# Editing a nanobody against a transport-associated OB domain

The target is a bacterial transport-associated OB type 2 domain-containing protein.

Target sequence: MQAEQRRFAEVWASALVPGSVIQIRGESILFKPRSGTHPLWLFLGGQAPPAVGDVQLVVNPAVFDCKRIIPRHGASVRVPWLEFHKDELEGARGRLLSVDATARCFVIDLGFPVVVTLLEPCEELLRARPGEILELEFAPPAQGHLA

Starting nanobody, numbered sequentially along the chain: QVQLQESGGGLVQAGGSLRLSCAASGSTANYLLEGWYRQAPGKEREFVAGIINGKYLLYADSVKGRFTISRDNAKNTVYLQMNSLKPEDTAVYYCAVIRNLLYVIRGGPGGDYGYWGQGTQVTVSS

The predicted pose of the binder on its target:
């Protein structure tokens, strides 16, 4: 169990985000990324919550289908942009860093790296190139994977 | 702690239908997915269908259009309606609840990430 969680963070070690746990609620933590301006709730899903204080973890929201992934073009498109509701990350606009079709994940730059799980196949995303700007609608809760 | 009880398996001719039930004892509110996996002889366990966060329906490509997952909240029961059954659908079907959506892709939960039912055999004759 614990080894499986650490393996995900080891696989995605290039996307580890340093930050602070500022509150614990059941199986969730309120995490403040060091390079971010807003804390976000992360569901740990069977991982033991760490103490309040400094951690490194992978931020892992989900996108359920292609309708929630919209490419954005144009010189005036601002990135990153993050949408929160009661500290839940619900939406974002950021620059695509990579796609891993086998893992059904992609990495997006939101001021810190974020590994997004794609729950339904989206062939359009598989053709997206690094550097493209994507606008995303997430299905809360976002998951966290402790290092 | 959650216990899962499956029912509805059996022998059916190709083209037929079955409905599987998974009754949960205890709350499933802390689980992100409630769903079904299957394992055919000599194959690895694979995802079939699930309900994520009580709302979003997800199906493996091999069953889309033939299988329907649903939930009766009052009975705390998840159903899998299986239509147009094929011999390739022959397997032991397992109900599962999962705390971490990552395990949807990896063949289901292990350890503290969720719970399994005991399994129910579905056999589709040609």
């Amino acid at each position: 169990m614990q080894a499986e969680q650490r393996r995900f963070a080891e696989v995605w070690a290039s996307a580890l985000v340093p930050g602070s746990v500022i509150q614990i609620r059941g199986e969730s933590i309120l995490f403040k990324p060091r390079s971010g301006t807003h804390p976000l709730w992360l569901f740990l899903g069977g991982q033991a919550p760490p103490a309040v204080g400094d951690v490194q973890l992978v931020v892992n929201p989900a996108v359920f289908d292609c309708k929630r992934i919209i490419p954005r073009h144009g010189a005036s498109v601002r990135v990153p942009w993050l949408e929160f509701h009661k500290d839940e990350l619900e939406g974002a606009r950021g620059r695509l860093l990579s796609v891993d079709a086998t893992a059904r994940c992609f990495v997006i730059d939101l001021g810190f790296p974020v590994v997004v799980t794609l729950l339904e196949p989206c062939e359009e995303l598989l053709r997206a190139r690094p550097g493209e700007i994507l606008e995303l609608e997430f299905a809360p809760p976002a998951q966290g994977h402790l290092a | 702690q959650v216990q899962l009880q499956e029912s509805g398996g059996g022998l059916v001719q190709a083209g037929g239908s079955l409905r599987l039930s998974c009754a949960a004892s205890g709350s499933t509110a802390n689980y992100l997915l409630e769903g079904w996996y299957r394992q055919a002889p000599g194959k690895e366990r694979e995802f079939v269908a699930g309900i994520i966060n009580g709302k979003y329906l997800l199906y493996a490509d091999s069953v889309k259009g033939r299988f329907t997952i649903s939930r009766d909240n009052a009975k705390n029961t998840v159903y899998l309606q299986m239509n147009s059954l094929k011999p390739e659908d022959t397997a032991v079907y397992y109900c599962a609840v999962i705390r971490n959506l990552l395990y949807v892709i990896r063949g289901g939960p292990g350890g503290d990430y969720g719970y399994w039912g005991q399994g129910t055999q579905v056999t589709v004759s040609s």

Every structure and binding outcome here comes from computation, and none has been measured.

## CDR1 and its neighbouring loops

The binder's Leu32, in CDR1, rests against the target's Phe43, Pro141 and Gln143, while Tyr56 in CDR2 leans on the target's Phe64. Does predicted binding survive Leu32Met/Tyr56Met intact? No, it weakens. The model cannot place this candidate with confidence, so there are no new contacts to read. Flexible methionines may fit these nonpolar surfaces less snugly than a branched leucine and a flat ring.

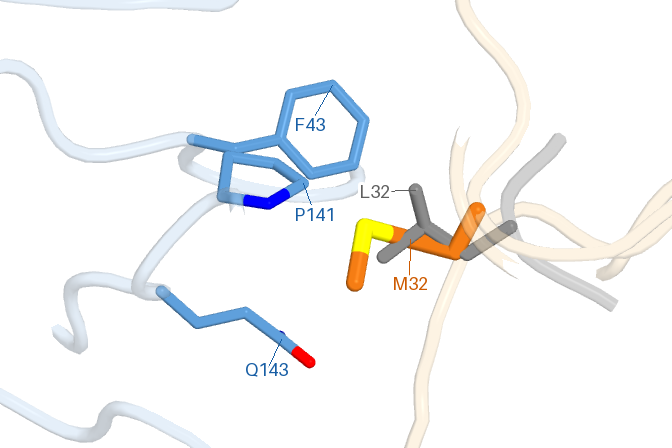
Leu32Met beside the target's Phe43, Pro141 and Gln143, with the old side chain gray, the new one orange and target residues blue. The close-ups each come from a single predicted structure, whose polar contacts are dashed; the description keeps to bonds found in a majority of the models.

The next candidate, Leu32Pro/Asp112Glu, alters the same leucine along with a CDR3 aspartate that only grazes the target's Gly46. Would you call it beneficial, detrimental or neutral? Detrimental, by prediction, and again the pose is uncertain. Proline has less reach than leucine and constrains the backbone, which could unsettle CDR1.

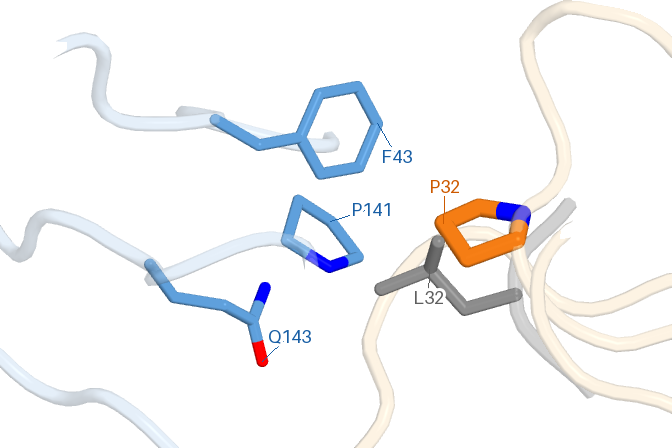
Leu32Pro with the target's Phe43, Pro141 and Gln143.

## CDR3 and the target's N-terminus

In CDR3, Tyr103 hydrogen-bonds to the target's Gln5, and Tyr113 brushes its Gly45. If we keep only candidates that improve binding, does Tyr103His/Tyr113Phe qualify? It doesn't; predicted binding is about flat, so the starting design stays. His103 hydrogen-bonds to the target's Glu4 instead, and Phe113 lies against that same residue. Neither tyrosine hydroxyl appears essential.

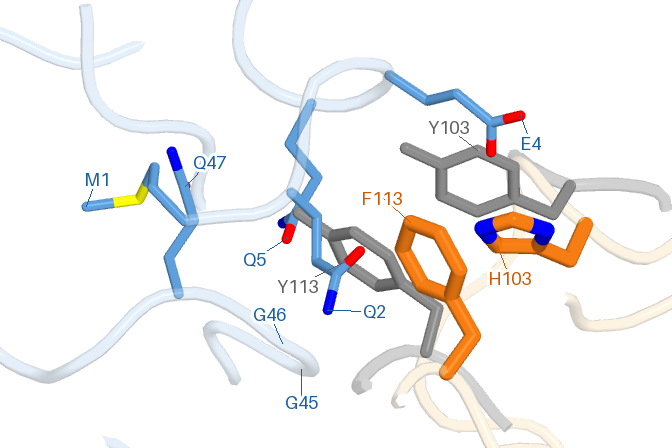
Tyr103His/Tyr113Phe near the target's Glu4, Gln5 and Gly45.

Take that lightly engaged Tyr113 again, along with Ile98, a CDR3 residue with no lasting target contact. Would Ile98Val/Tyr113Ser disrupt binding? No, the model has it enhancing binding, and this becomes the best design so far. Val98 still makes no steady contact, while Ser113 sits against the target's Met1. Elsewhere, the binder's Leu58 gains the target's Leu119, and Leu102 gains Gln5 and His145. Removing a bulky ring may let the loop settle closer, though the valine could also contribute.

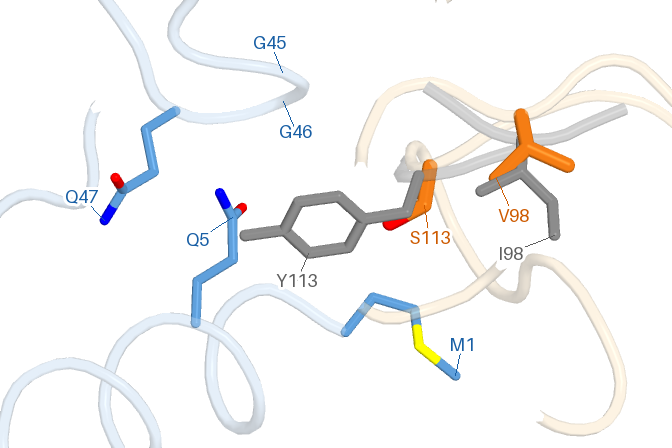
Ile98Val/Tyr113Ser, with the target's Met1, Gln5 and Gly45.

With those edits carried forward, the binder's Tyr103 now lies against the target's Glu4, and Ile105 against its Arg104. Is Tyr103Val/Ile105Phe a neutral change? No, it is predicted to be beneficial, and both edits join the best design so far. Each position keeps its partner, and the binder's Asn100 picks up the target's Met1. A phenyl ring offers arginine a broad face to lie along, and valine may be all the bulk needed beside Glu4. We cannot tell which matters more.

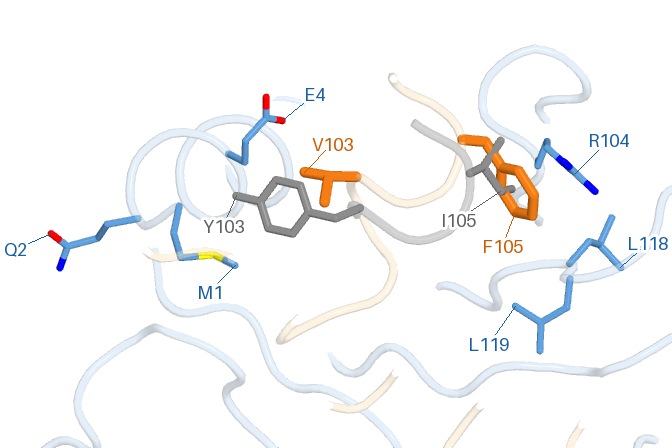
Tyr103Val/Ile105Phe with the target's Glu4, Arg104 and Leu119.

## Around the target's Pro141, Gln143 and Leu119

The binder's Leu32 still spans the target's Phe43, Pro141 and Gln143, and Asp112 now just skims Met1. Does Leu32Tyr/Asp112Glu leave binding increased, decreased or unchanged? Decreased, in the model. Tyr32 holds on to Pro141 alone, and Glu112 makes only glancing contact with Met1 and Gln2. The binder's Leu101 gains the target's Thr117, but the long, rigid tyrosine seems a poor match for the patch that leucine covers.

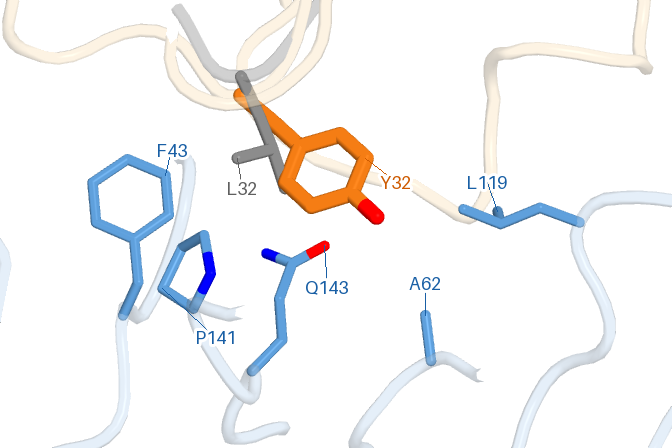
Leu32Tyr near the target's Phe43, Pro141 and Gln143.

Two binder asparagines hydrogen-bond to the target's backbone. Asn53 in CDR2 bonds to Pro140 and touches Pro141, while Asn100 in CDR3 bonds to Gly45 and touches Met1. Does binding come through Asn53Ser/Asn100Asp intact? No, it is predicted to weaken sharply. Both hydrogen bonds vanish, leaving Ser53 faintly touching the prolines and Asp100 faintly touching Gln143 and His145. The binder's Leu102 and Ser113 lose contacts too. Serine is probably too short, and aspartate cannot donate a hydrogen bond as the amide can.

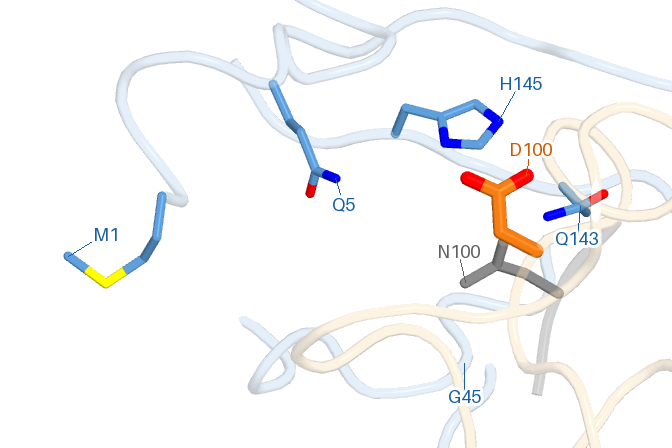
Asn100Asp among the target's Met1, Gly45, Gln143 and His145.

The binder's Leu101, in CDR3, nestles against the target's Gln143 and bonds to it through its own backbone, while Leu32 meets Gln143, Phe43 and Pro141. Is Leu32Val/Leu101Val beneficial, detrimental or neutral? Strongly detrimental, the model says. Val32 reaches only Pro141. Val101 keeps the backbone bond, but its side chain meets Leu119 instead, and neighbouring Asn100 loses its bond to the target's Gly45. Valine is just as nonpolar in character but a carbon shorter, so reach and shape probably matter here.

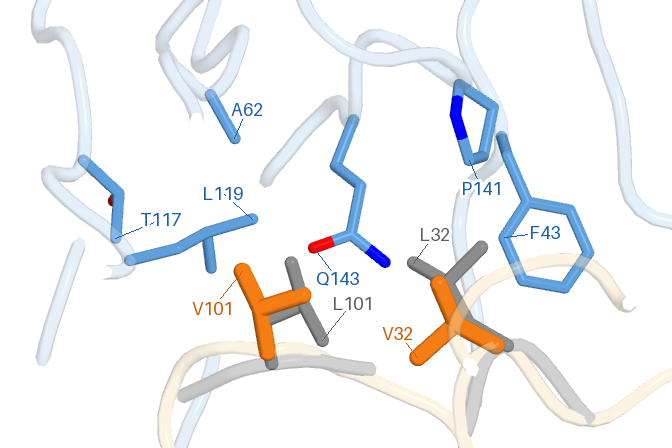
Leu32Val/Leu101Val with the target's Phe43, Leu119, Pro141 and Gln143.

In CDR2, Leu58 lies across the target's Leu119 and Glu120; in CDR3, Gly110 hardly reaches Met1. Does Leu58Ile/Gly110Pro earn a place by improving binding? It doesn't; predicted binding goes down. Ile58 trades its partners for the target's Phe64, Pro110 remains marginal, and the binder's Asn100 loses Met1. Moving the branch point may redirect side chain 58, or proline may stiffen a turn that needs glycine's freedom.

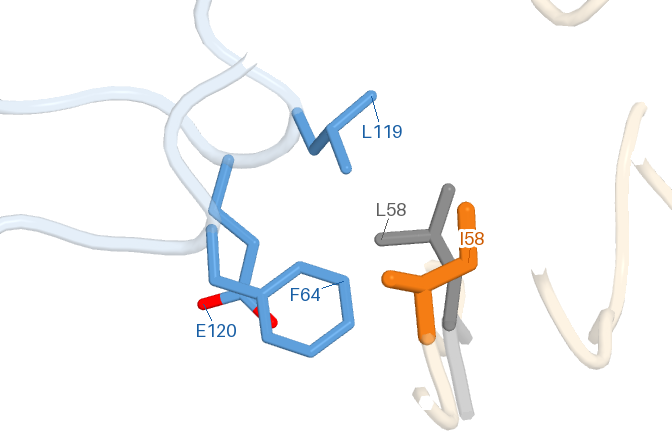
Leu58Ile beside the target's Phe64, Leu119 and Glu120.

The binder's Leu102 fits among the target's Gln5, Phe8 and His145, and Leu32 occupies its usual patch by Phe43. Would Leu32Tyr/Leu102Pro disrupt binding? Yes, severely, according to the prediction. Tyr32 touches Pro141 and Gln143 but misses Phe43. Pro102 gives up Gln5, and the binder's Asn100 and Ser113 both leave Met1. The drop exceeds that of the earlier Tyr32 candidate, hinting that proline distorts CDR3, though neither edit is tested alone.

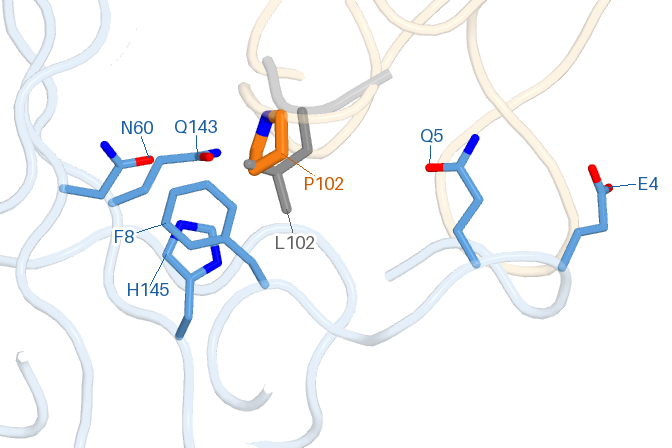
Leu102Pro with the target's Gln5, Phe8 and His145.

## The target's Glu27 and N-terminal helix

Asn30, in CDR1, sits against the target's Glu27. Arg106, in CDR3, forms a salt bridge with the target's Glu4 in the starting design, but has no stable partner in the best design so far. Is Asn30Gly/Arg106Ser neutral for binding? No, it is computed to be beneficial, and we carry both edits forward. Gly30 only grazes Glu27 and Phe43, and Ser106 has no stable partner either. The contacts do not explain this gain.

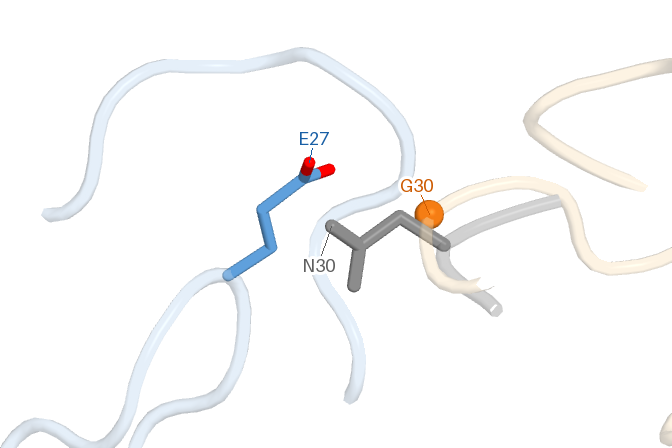
Asn30Gly next to the target's Glu27.

In this updated design, the binder's Val103 touches the target's Glu4, and the backbone of Asp112 hydrogen-bonds to its Gln2. With Val103Lys/Asp112Leu, is binding increased, decreased or unchanged? Greatly decreased, by prediction. Both contacts persist, so they offer little explanation. Lys103 lies against Glu4 without forming a salt bridge, a reminder that opposite charges can be neighbours without pairing. Leucine may also be ill suited to a spot where aspartate could face water.

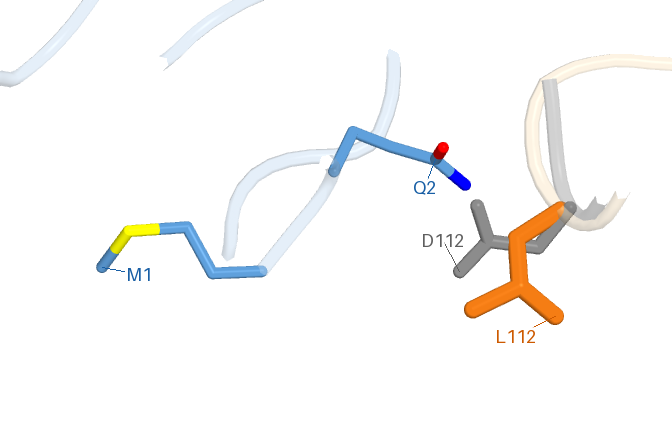
Asp112Leu near the target's Met1 and Gln2.

Ile52 in CDR2 now contacts the target's Leu119, and Ser113 hydrogen-bonds to its Glu4. Does binding survive Ile52Pro/Ser113Arg? No, the modelled interaction is much weaker. Pro52 keeps Leu119, and Arg113 leaves Glu4 for Gln5 and the backbone of Gly45. Meanwhile the binder's Asn53 loses Pro141, its Tyr56 loses Pro140, and its framework Lys64 loses a salt bridge to Glu120. Losses clustered around CDR2 suggest that proline reshapes that loop, though the long arginine may share the blame.

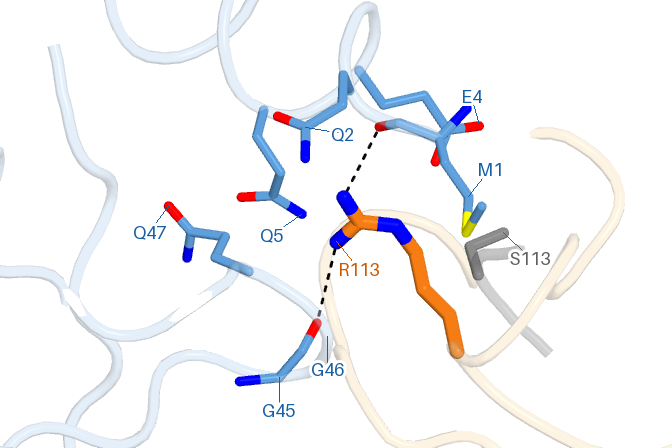
Ser113Arg among the target's Glu4, Gln5 and Gly45.

Now pair that Glu4-bonded serine with the binder's Gly110, which currently has no consistent target contact. Does Gly110Lys/Ser113Asp qualify as an improvement? It doesn't; binding is expected to fall. Lys110 finds no partner, and Asp113 loses the hydrogen bond, merely skirting Gln2 and Glu4. Repulsion between the two carboxylates is a plausible cause, as is the loss of a flexible glycine.

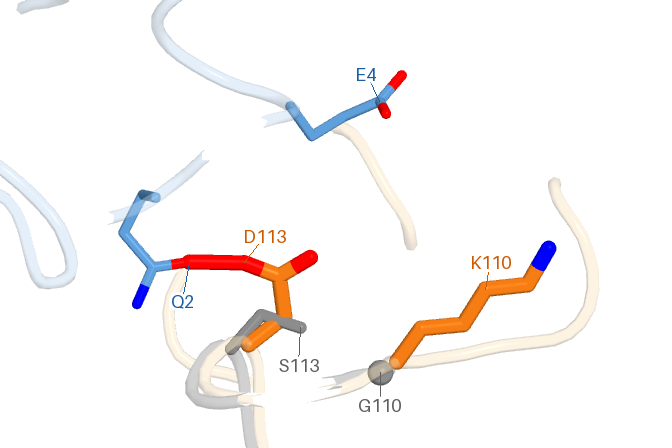
Gly110Lys/Ser113Asp with the target's Gln2 and Glu4.

The binder's Gly30 makes slight contact with the target's Glu27 and Phe43, while Leu102 is surrounded by Glu4, Gln5, Phe8 and His145. Would Gly30Arg/Leu102Phe disrupt binding? No, predicted binding looks about the same, and the best design so far stands. Arg30 forms a salt bridge with Glu27, and Phe102 keeps all the leucine's partners. The binder's Arg99 and Asn100 gain hydrogen bonds, but Leu101 loses its packing against Gln143 and Val103 loses Glu4. These shifts may cancel, and the site at 102 apparently has room for a ring.

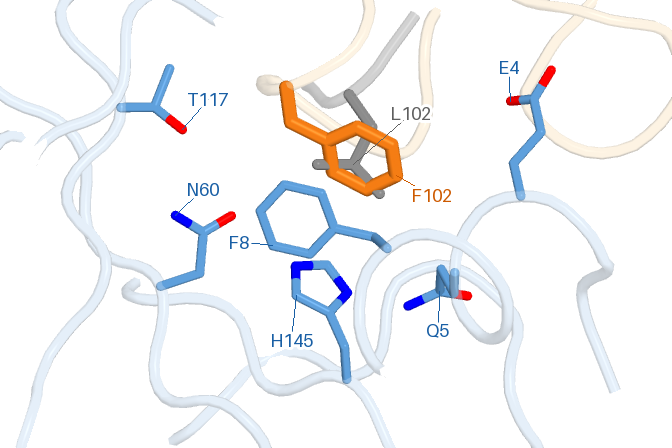
Leu102Phe with the target's Glu4, Gln5, Phe8 and His145.

## Where CDR2 and CDR3 meet Leu119

The binder's Leu58 covers the target's Phe64, Leu119 and Glu120, and Phe105 lies against its Arg104 and Leu119. Is Leu58Phe/Phe105Trp a neutral change? No, it is predicted to be highly detrimental. Trp105 keeps its partners and adds a hydrogen bond to the backbone of Leu119. However, Phe58 has no steady contact, and the binder's Ile52 loses Leu119. The larger rings may crowd this shared patch and push CDR2 away.

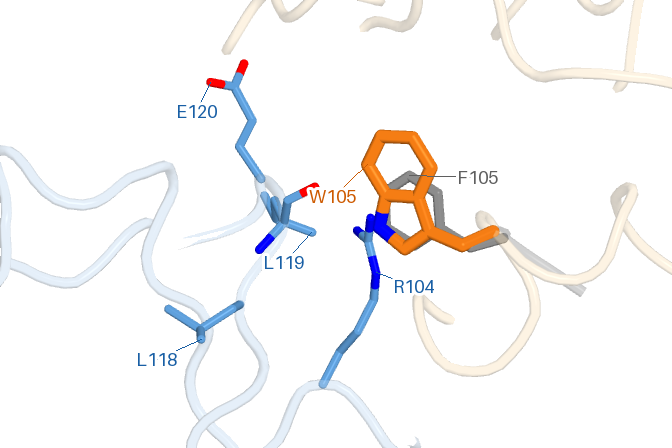
Phe105Trp beside the target's Arg104, Leu119 and Glu120.

## The whole interface

The best design overall carries Asn30Gly/Ile98Val/Tyr103Val/Ile105Phe/Arg106Ser/Tyr113Ser. It is predicted to bind far better than the starting nanobody, with a confidently modelled interface.

Final sequence: QVQLQESGGGLVQAGGSLRLSCAASGSTAGYLLEGWYRQAPGKEREFVAGIINGKYLLYADSVKGRFTISRDNAKNTVYLQMNSLKPEDTAVYYCAVVRNLLVVFSGGPGGDSGYWGQGTQVTVSS

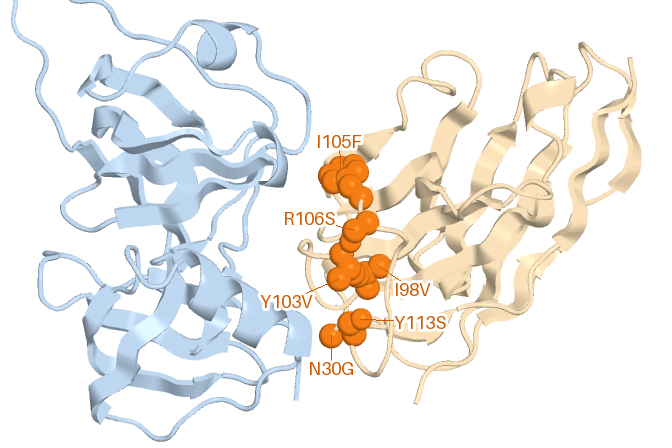
The final complex, with the target pale blue, the binder pale orange and side chains that differ from the start as orange spheres.

So what does this target want from a binder? Because the edits come in pairs, the lessons for single positions are inferences.

The predictions favor well-fitted nonpolar side chains at the core. That means leucine at binder position 32 for the target's Phe43, Pro141 and Gln143, at 58 for Phe64, Leu119 and Glu120, and at 101 for Gln143. They favor leucine or phenylalanine at 102 by Phe8 and His145, and phenylalanine at 105 against Arg104 and Leu119. The binder's Ile52 and Tyr56 complete the CDR2 surface.

Among polar contacts, they favor asparagines at 53 and 100 to bond with the target's backbone. Salt bridges from the binder's Arg99 to Glu27 and from its Lys64 to Glu120 are also present, although neither residue is varied. Beside the target's Glu4, the preference is for small, uncharged side chains, with valine at 103 and serine at 113.

The predictions argue against replacing Leu32, Leu58, Gly110 or Asp112, putting proline into the binding loops, placing a charge at 100, 103 or 113, and enlarging both 58 and 105 around the target's Leu119.